How do you get a small helical protein to hold on to a surface that mixes charged side chains with oily ones? Burying a nonpolar group can pay well, but burying a charge without a partner is costly, so a binder has to match both shape and chemistry. That is the problem posed by our target, an RNA polymerase sigma factor from Corynebacterium.

Here is the target: MVGGIADPCVGIVEHASCSDDQLVTLYLEGNGQAFHEITRRHYKKLWWLAKKYTQSATDADDIMQESLLKASHSLHRYRRDAALSTWLYKLVANTAYDYVHRRRERNFILVDDYHEAAIASGHPSSHDPLDAHETTMSVSRAVQQLAPDQRTAIELVDIMGYDINLAAAITGVKPGTIKSRRARAKTQLQAMLEPLMTDN

And here is our starting minibinder, 77 residues long: PVRLTVASLEAALEERRAWARQADDVWLRIKARMGDRPEIVAKAEARFRSVADAIEEDIDYLEYLLPRARERERRRR

Predicted complex (target, then binder):
Amino acid sequence: MVGGIADPCVGIVEHASCSDDQLVTLYLEGNGQAFHEITRRHYKKLWWLAKKYTQSATDADDIMQESLLKASHSLHRYRRDAALSTWLYKLVANTAYDYVHRRRERNFILVDDYHEAAIASGHPSSHDPLDAHETTMSVSRAVQQLAPDQRTAIELVDIMGYDINLAAAITGVKPGTIKSRRARAKTQLQAMLEPLMTDN
Amino acid sequence: PVRLTVASLEAALEERRAWARQADDVWLRIKARMGDRPEIVAKAEARFRSVADAIEEDIDYLEYLLPRARERERRRR
Repeated sequence: MVGGIADPCVGIVEHASCSDDQLVTLYLEGNGQAFHEITRRHYKKLWWLAKKYTQSATDADDIMQESLLKASHSLHRYRRDAALSTWLYKLVANTAYDYVHRRRERNFILVDDYHEAAIASGHPSSHDPLDAHETTMSVSRAVQQLAPDQRTAIELVDIMGYDINLAAAITGVKPGTIKSRRARAKTQLQAMLEPLMTDN
Repeated sequence: PVRLTVASLEAALEERRAWARQADDVWLRIKARMGDRPEIVAKAEARFRSVADAIEEDIDYLEYLLPRARERERRRR
């Protein structure tokens, strides 16, 4: 029946006897509990996949929550030309890669040198997770103050994630030029940010 | 990791929306520079789409969590 008023597979035991294809059909017809059974069947294997991309069980849990939310909104796009486990596997792997990639790329420019300085100072920088992220505001301002070519190199390589050769092709310069602009940009950013990190 | 308070979820959501605007701005600027070079445009656009999609998926997730956090805090009052 429409709106999930009638559920031909009622209860966990009844859903447990349904195939993945049957559960997908039930979910798309409005049976929200069918997604719980899909989640239950696949969670452990997908969690270990997410854990493979991260070193933290907490991050793996976050990746799984993001992935399952995405799956719940995207399941109508599952074409059934492969197993549901394969479709979920790719969704989790992409989510995990982007989760780690976004953190690594944005923090790699700034946090390696900032984190090292904070550790050397002995200042307790980990009291609040928001404190660990607060350099982003100052970094964004520092990036805006870079010379245009240096700013563009950082934006293409470190923010957008283009490889050096593609960034060179986009800008019409040699790959070595992108490398040198990026290196000088990082030196300038360190110089701009070092006084702010030592004000405490 | 995003904490599950209303304040932290709102801050994370605004941060993701700012990232989306920055990515769009960068894309518009580089698109104009590439001109009519289909092979370079295709590669750069595919990467931009991957970045934009990842940010939008984060926004969707945060928008899912936010009303649940608001309801939890409302009931504590």

All structures and binding effects here come from calculation, and none is measured. Edits are always in the binder, and we compare each variant with the parent, the best design so far.

## Variant 1

We begin with p.Met34Tyr + p.Ala54Leu, and predicted affinity decreases. The loop between the helices gains an aromatic ring, and helix 2 a larger aliphatic group. Neither parent nor variant can be placed reliably on the target, so contacts cannot tell us why.

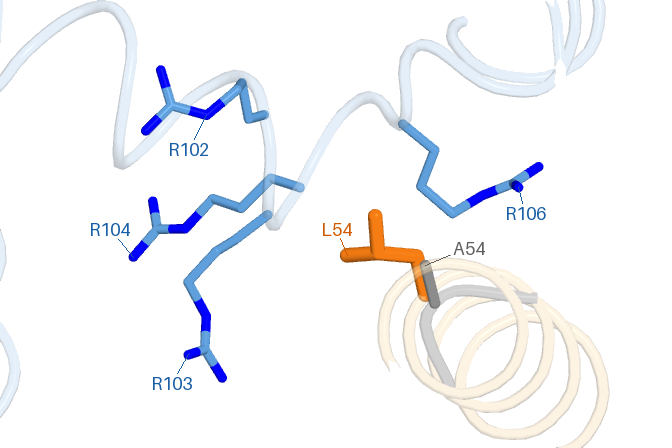
Here is p.Ala54Leu, parent overlaid on the variant's pose, with the old side chain gray, the new one orange, and target Arg102, Arg103, Arg104 and Arg106 blue. In every panel, a dashed line is a polar contact in that particular model; the discussion ignores those that don't recur across predictions.

## Variant 2

The pair p.Ala44Val + p.Glu57Gln is disfavored by the calculation. Helix 2 loses a negative charge and acquires a beta-branched residue. Valine suits helices less well than alanine, which may matter, but we have no dependable interface to inspect.

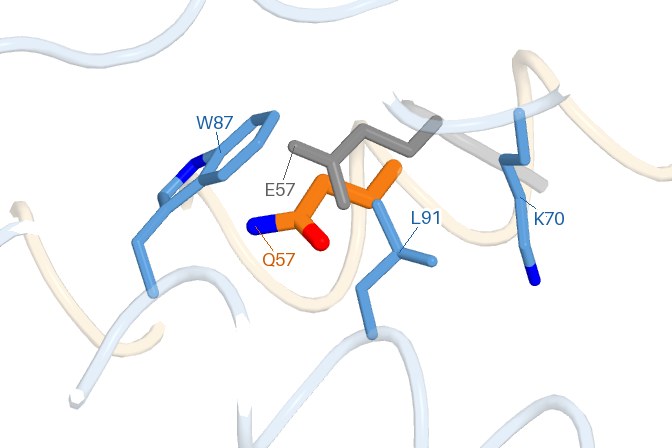
We see p.Glu57Gln with target Lys70, Trp87 and Leu91.

## Variant 3

With p.Arg3Ile + p.Ala23Trp, the binder is predicted to bind more weakly. Both edits add nonpolar surface, in the N-terminal loop and helix 1 respectively. Such surface generally needs a matching patch, and the docking remains too uncertain to identify one.

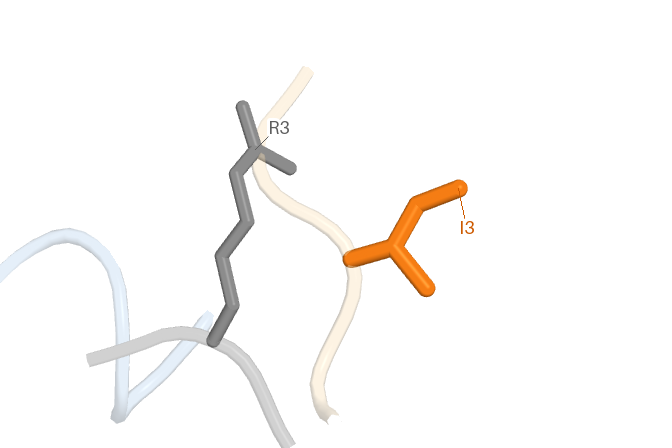
This overlay of the parent on the variant's pose shows p.Arg3Ile, with no target residue near enough to draw.

## Variant 4

Next comes p.Ile30Met + p.Ala44Tyr, and predicted binding is reduced. A branched side chain in helix 1 becomes flexible, while a methyl in helix 2 grows into a bulky aromatic group. With the pose unresolved, the cause stays open.

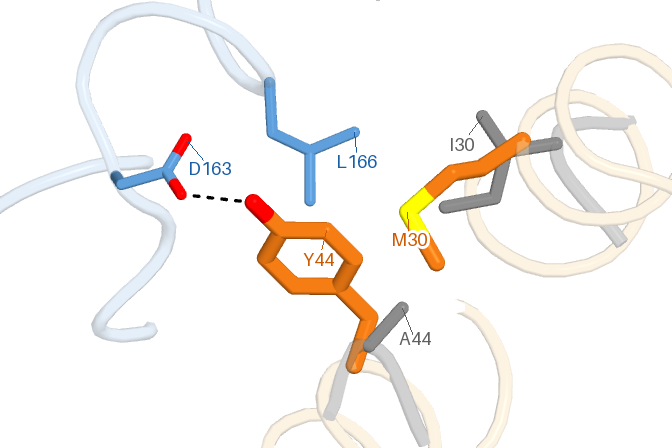
Target Asp163 and Leu166 accompany p.Ile30Met + p.Ala44Tyr, with the parent overlaid on the new pose.

## Variant 5

For p.Met34Leu + p.Asp58Glu, predicted affinity decreases. These are conservative edits: the loop stays hydrophobic, and the acid in helix 2 lengthens by a methylene. There are no trustworthy contacts to account for the drop.

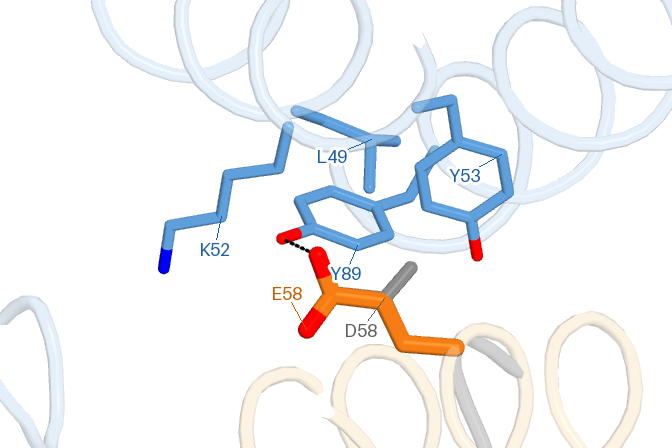
With the parent superimposed, p.Asp58Glu appears beside target Leu49, Lys52, Tyr53 and Tyr89.

## Variant 6

Now take p.Phe48Ile + p.Asp58Pro, which the calculation disfavors. Helix 2 loses a ring and a charge, and receives a proline, which cannot donate a backbone hydrogen bond. A disturbed helix is plausible, though the edits come together and the binding mode is undetermined.

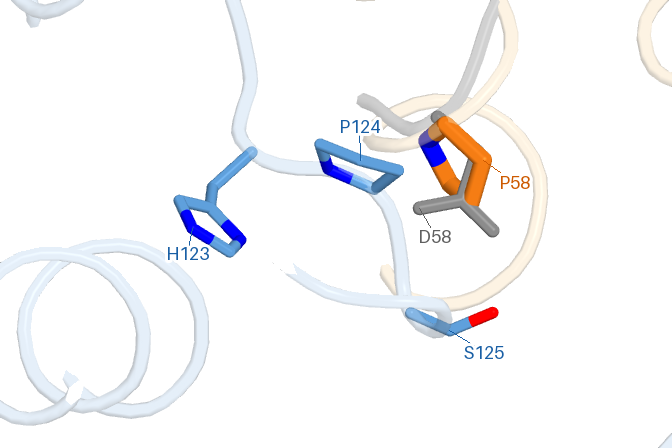
The overlay shows p.Asp58Pro with target His123, Pro124 and Ser125.

## Variant 7

The single edit p.Met34His reduces predicted binding. It puts a polar ring in the connecting loop, still without a credible pose. Because the edit stands alone, we can infer that methionine suits this parent better than histidine, perhaps for its flexible, nonpolar chain.

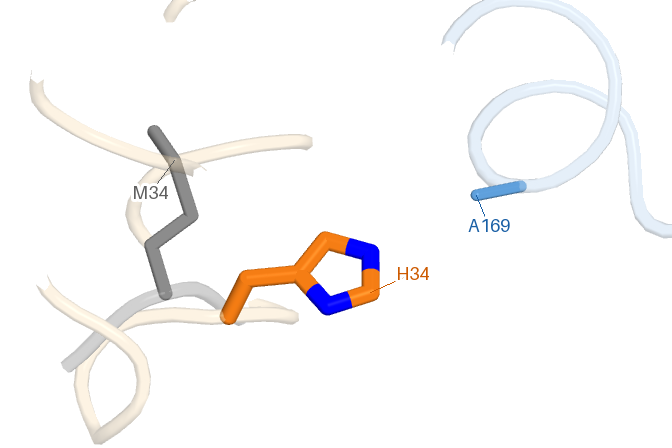
Target Ala169 is drawn with p.Met34His, parent laid onto the new pose.

## Variant 8

With p.Trp19Gln + p.Lys43Gln, predicted binding is essentially unchanged. Neutral amides replace a large aromatic in helix 1 and a positive charge in helix 2. Since neither design docks convincingly, this says little about what those side chains could do in a formed interface.

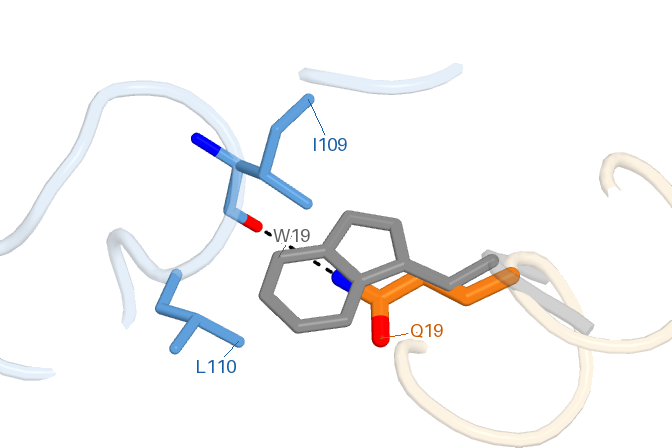
Here the overlay shows p.Trp19Gln with target Ile109 and Leu110.

## Variant 9

On its own, p.Trp19Leu leaves predicted affinity about where it was. This helix 1 position stays hydrophobic but shrinks, and the placement remains ambiguous. Our parent is still the starting design.

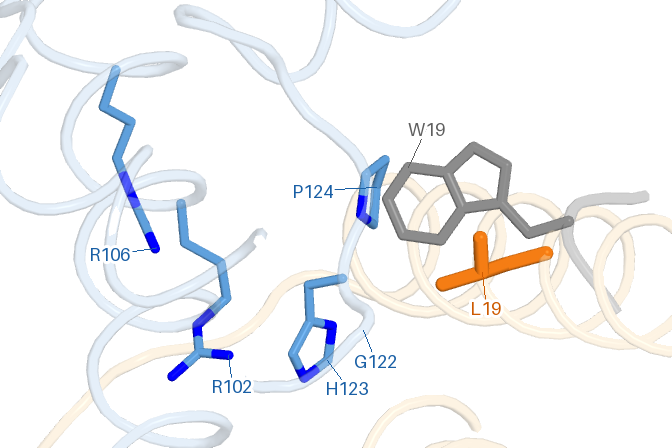
We see p.Trp19Leu among target Arg102, Arg106, Gly122, His123 and Pro124.

## Variant 10

The variant p.Ile30Arg + p.Arg33Gly is predicted to bind more weakly. Late in helix 1, a hydrophobic residue becomes charged and an arginine gives way to glycine. That could fray the helix, although no reliable complex is available to support the idea.

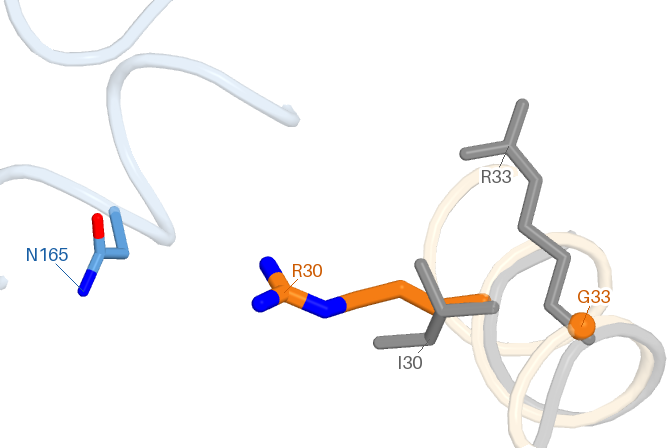
Target Asn165 appears with p.Ile30Arg + p.Arg33Gly, parent superimposed on the variant.

## Variant 11

With p.Ser8Glu + p.Asp53Glu, predicted binding is improved. For the first time, we have a pose worth interpreting. Binder Glu53, in helix 2, forms a salt bridge with target Lys90, while Glu8, in helix 1, finds no consistent partner on the target.

Glutamate carries the same charge as aspartate but reaches farther, which may allow that pairing. It also favors helices more than serine or aspartate does, so either edit could contribute. Both go forward into the new parent.

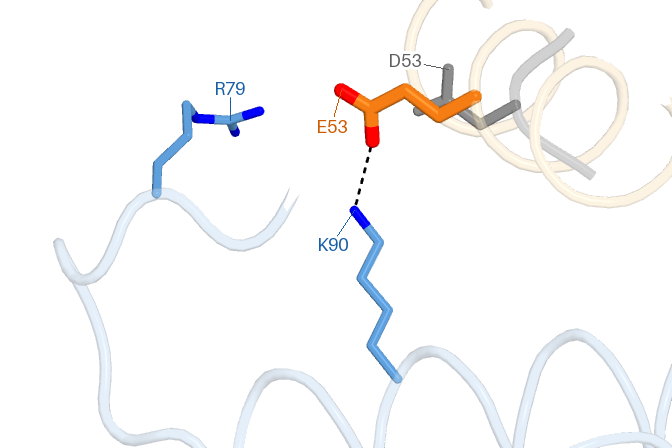
This is p.Asp53Glu with target Arg79 and Lys90.

## Variant 12

Next is p.Gln22Ile, and predicted affinity increases greatly. In the parent, this helix 1 glutamine rests against target Ile159. The binder now shifts, and the isoleucine lies against target Gln144 and Glu155. Those are polar residues, but their side chains have hydrocarbon stems, which isoleucine may cover without the cost of burying an amide.

Notice how far the change spreads. Binder Glu15 gains hydrogen bonds to target Ser138 and to the backbone of target Val139 and Ser140. Binder Arg29 escapes the nearby positive charge of target Arg151, while binder Arg37 gives up hydrogen bonds to the backbone of target Ala169 and Ile170. The gain probably reflects this whole rearrangement. We carry Ile22 forward.

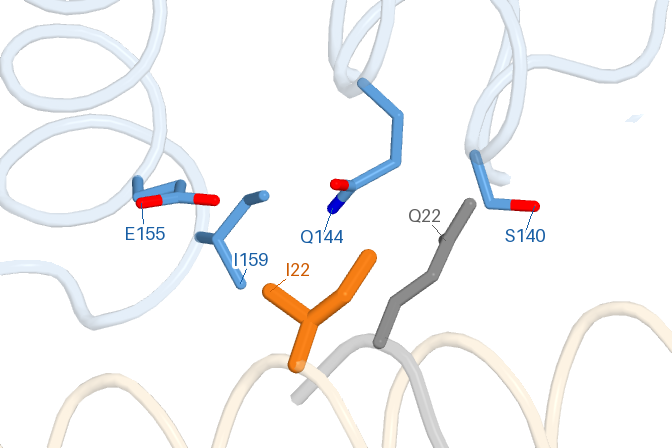
Target Ser140, Gln144, Glu155 and Ile159 are drawn around p.Gln22Ile.

## Variant 13

The combination p.Ile22Leu + p.Phe48Ile is strongly disfavored by the calculation. In the parent, binder Ile22 meets target Gln144 and Glu155, and binder Phe48 sits against target Met160; the variant no longer has a well-defined pose. Leucine branches differently from isoleucine, and position 48 loses an aromatic face of the kind that suits methionine. Either change of shape might spoil the fit, even though both residues remain hydrophobic.

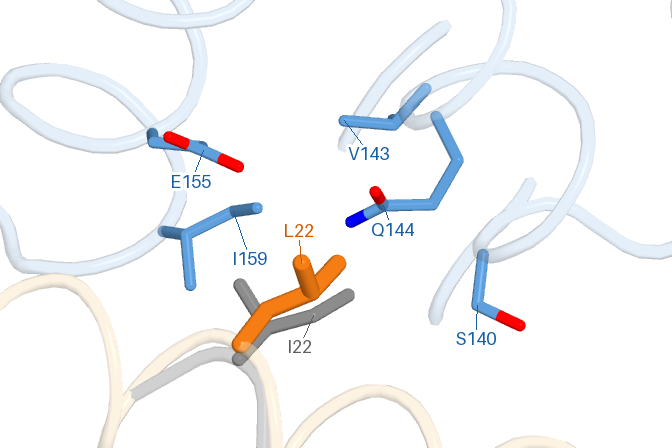
Laid onto the parent's pose, p.Ile22Leu is shown with target Ser140, Val143, Gln144, Glu155 and Ile159.

## Variant 14

For p.Tyr61Glu, predicted binding is reduced. The parent's tyrosine, in helix 2, leans on target Lys70. You might expect an acid to pair with that lysine, but the glutamate makes no lasting contact. The binder moves, losing its Asp58 salt bridge to target Lys70 and its Asp60 contact with target Arg77. The ring may help seat this stretch of helix, which is already rich in acids.

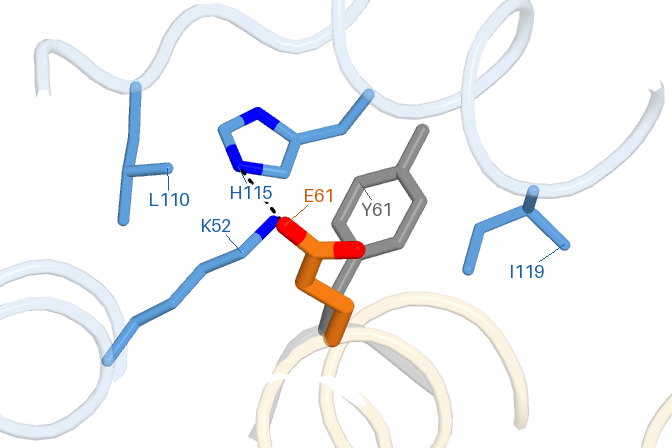
With the parent overlaid on the new pose, p.Tyr61Glu appears with target Lys52, Leu110, His115 and Ile119.

## Variant 15

Together, p.Met34Lys + p.Phe48Tyr leave predicted binding about the same. In the loop, methionine's contact with target Ile170 disappears, and lysine establishes nothing steady in its place. In helix 2, tyrosine lies against target Met160 as phenylalanine does. Both edits may be neutral, or their effects may cancel. The parent stays as it is.

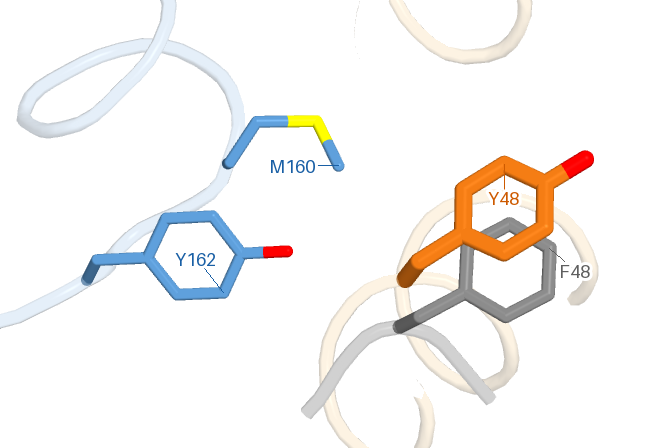
Here is p.Phe48Tyr with target Met160 and Tyr162.

## Variant 16

The variant p.Arg16Lys + p.Phe48Tyr is predicted to bind more tightly. In helix 1, the parent's Arg16 forms a salt bridge with target Glu105, whereas lysine only grazes it. The ring at binder position 48 gains a hydroxyl and stays against target Met160.

These contacts do not readily explain the gain. Tyrosine might bring a benefit that Lys34 masks in the previous variant, or Lys16 might be easier to accommodate, but neither edit is tested alone. Both join the parent.

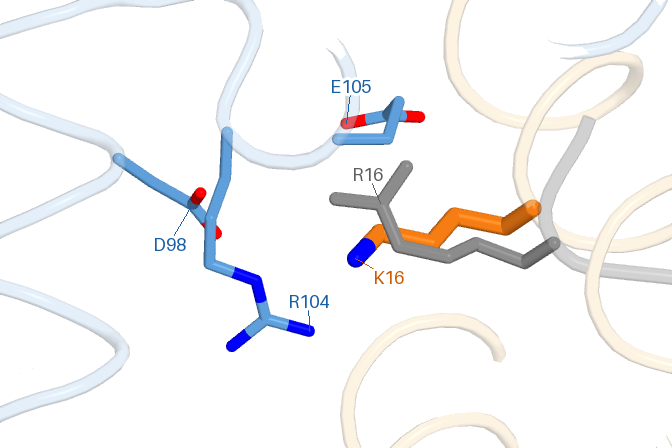
We see p.Arg16Lys with target Asp98, Arg104 and Glu105.

## Variant 17

With p.Pro1Met, predicted affinity is effectively unchanged. The N-terminal proline touches target Asp62, while the more flexible methionine just brushes target Leu69. The pose adjusts, bringing binder Ala23 against target Met160. The exchange apparently offers no net advantage, and we keep proline.

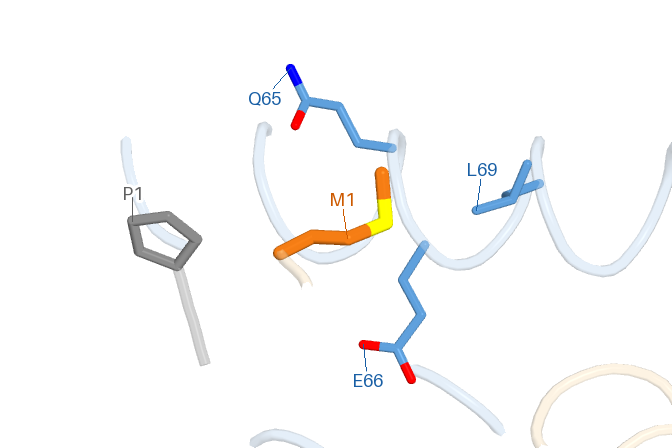
Target Gln65, Glu66 and Leu69 accompany p.Pro1Met, parent overlaid on the new pose.

## What this target asks of a binder

The best design is variant 16, carrying p.Ser8Glu + p.Arg16Lys + p.Gln22Ile + p.Phe48Tyr + p.Asp53Glu. It is predicted to bind far more tightly than the start, and its interface is modelled with confidence.

Here is its sequence: PVRLTVAELEAALEEKRAWARIADDVWLRIKARMGDRPEIVAKAEARYRSVAEAIEEDIDYLEYLLPRARERERRRR

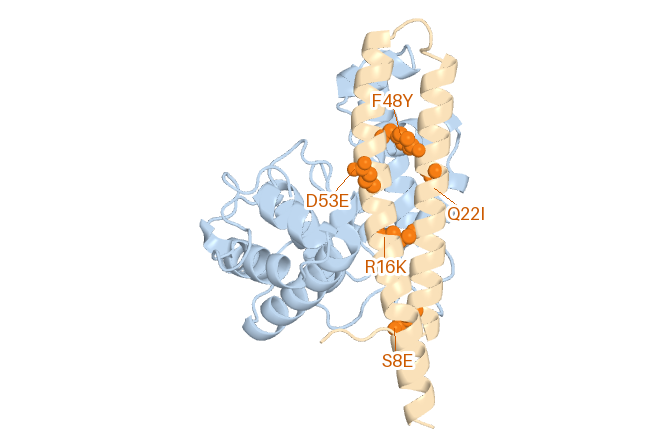
The whole complex shows the target in pale blue and the binder in pale orange, with side chains that differ from the start as orange spheres.

The predictions favor, first, well-shaped nonpolar side chains along target residues 139 to 170. The clearest evidence is for binder Ile22, against target Gln144 and Glu155. The model also places the binder's large Trp19 over target Val139, Val143 and Ile159, its Ile30 against target Leu156, Tyr162 and Ile170, and its Val26, Val51 and aromatic residue 48 around target Met160.

Second, they favor polar partners around that patch. Binder Glu15 hydrogen-bonds to target residues 138 to 140, binder Arg29 pairs with target Glu155, and binder Arg33 and Arg47 reach the target's backbone. These roles are read from the model rather than from isolated edits.

Third, they favor acids on helix 2 facing the target's basic residues. Binder Asp58 pairs with target Lys70, and binder Glu56 and Asp60 with target Arg77. Binder Glu53 now pairs with target Arg79 rather than Lys90. Alongside them, binder Tyr61 lays its ring against target Glu66 and Lys70.

The predictions argue against trading that ring for another acid, against making Leu22 and Ile48 together, and, more tentatively, against proline within helix 2. They favor matching each side chain's shape to its place, as well as its charge or hydrophobicity.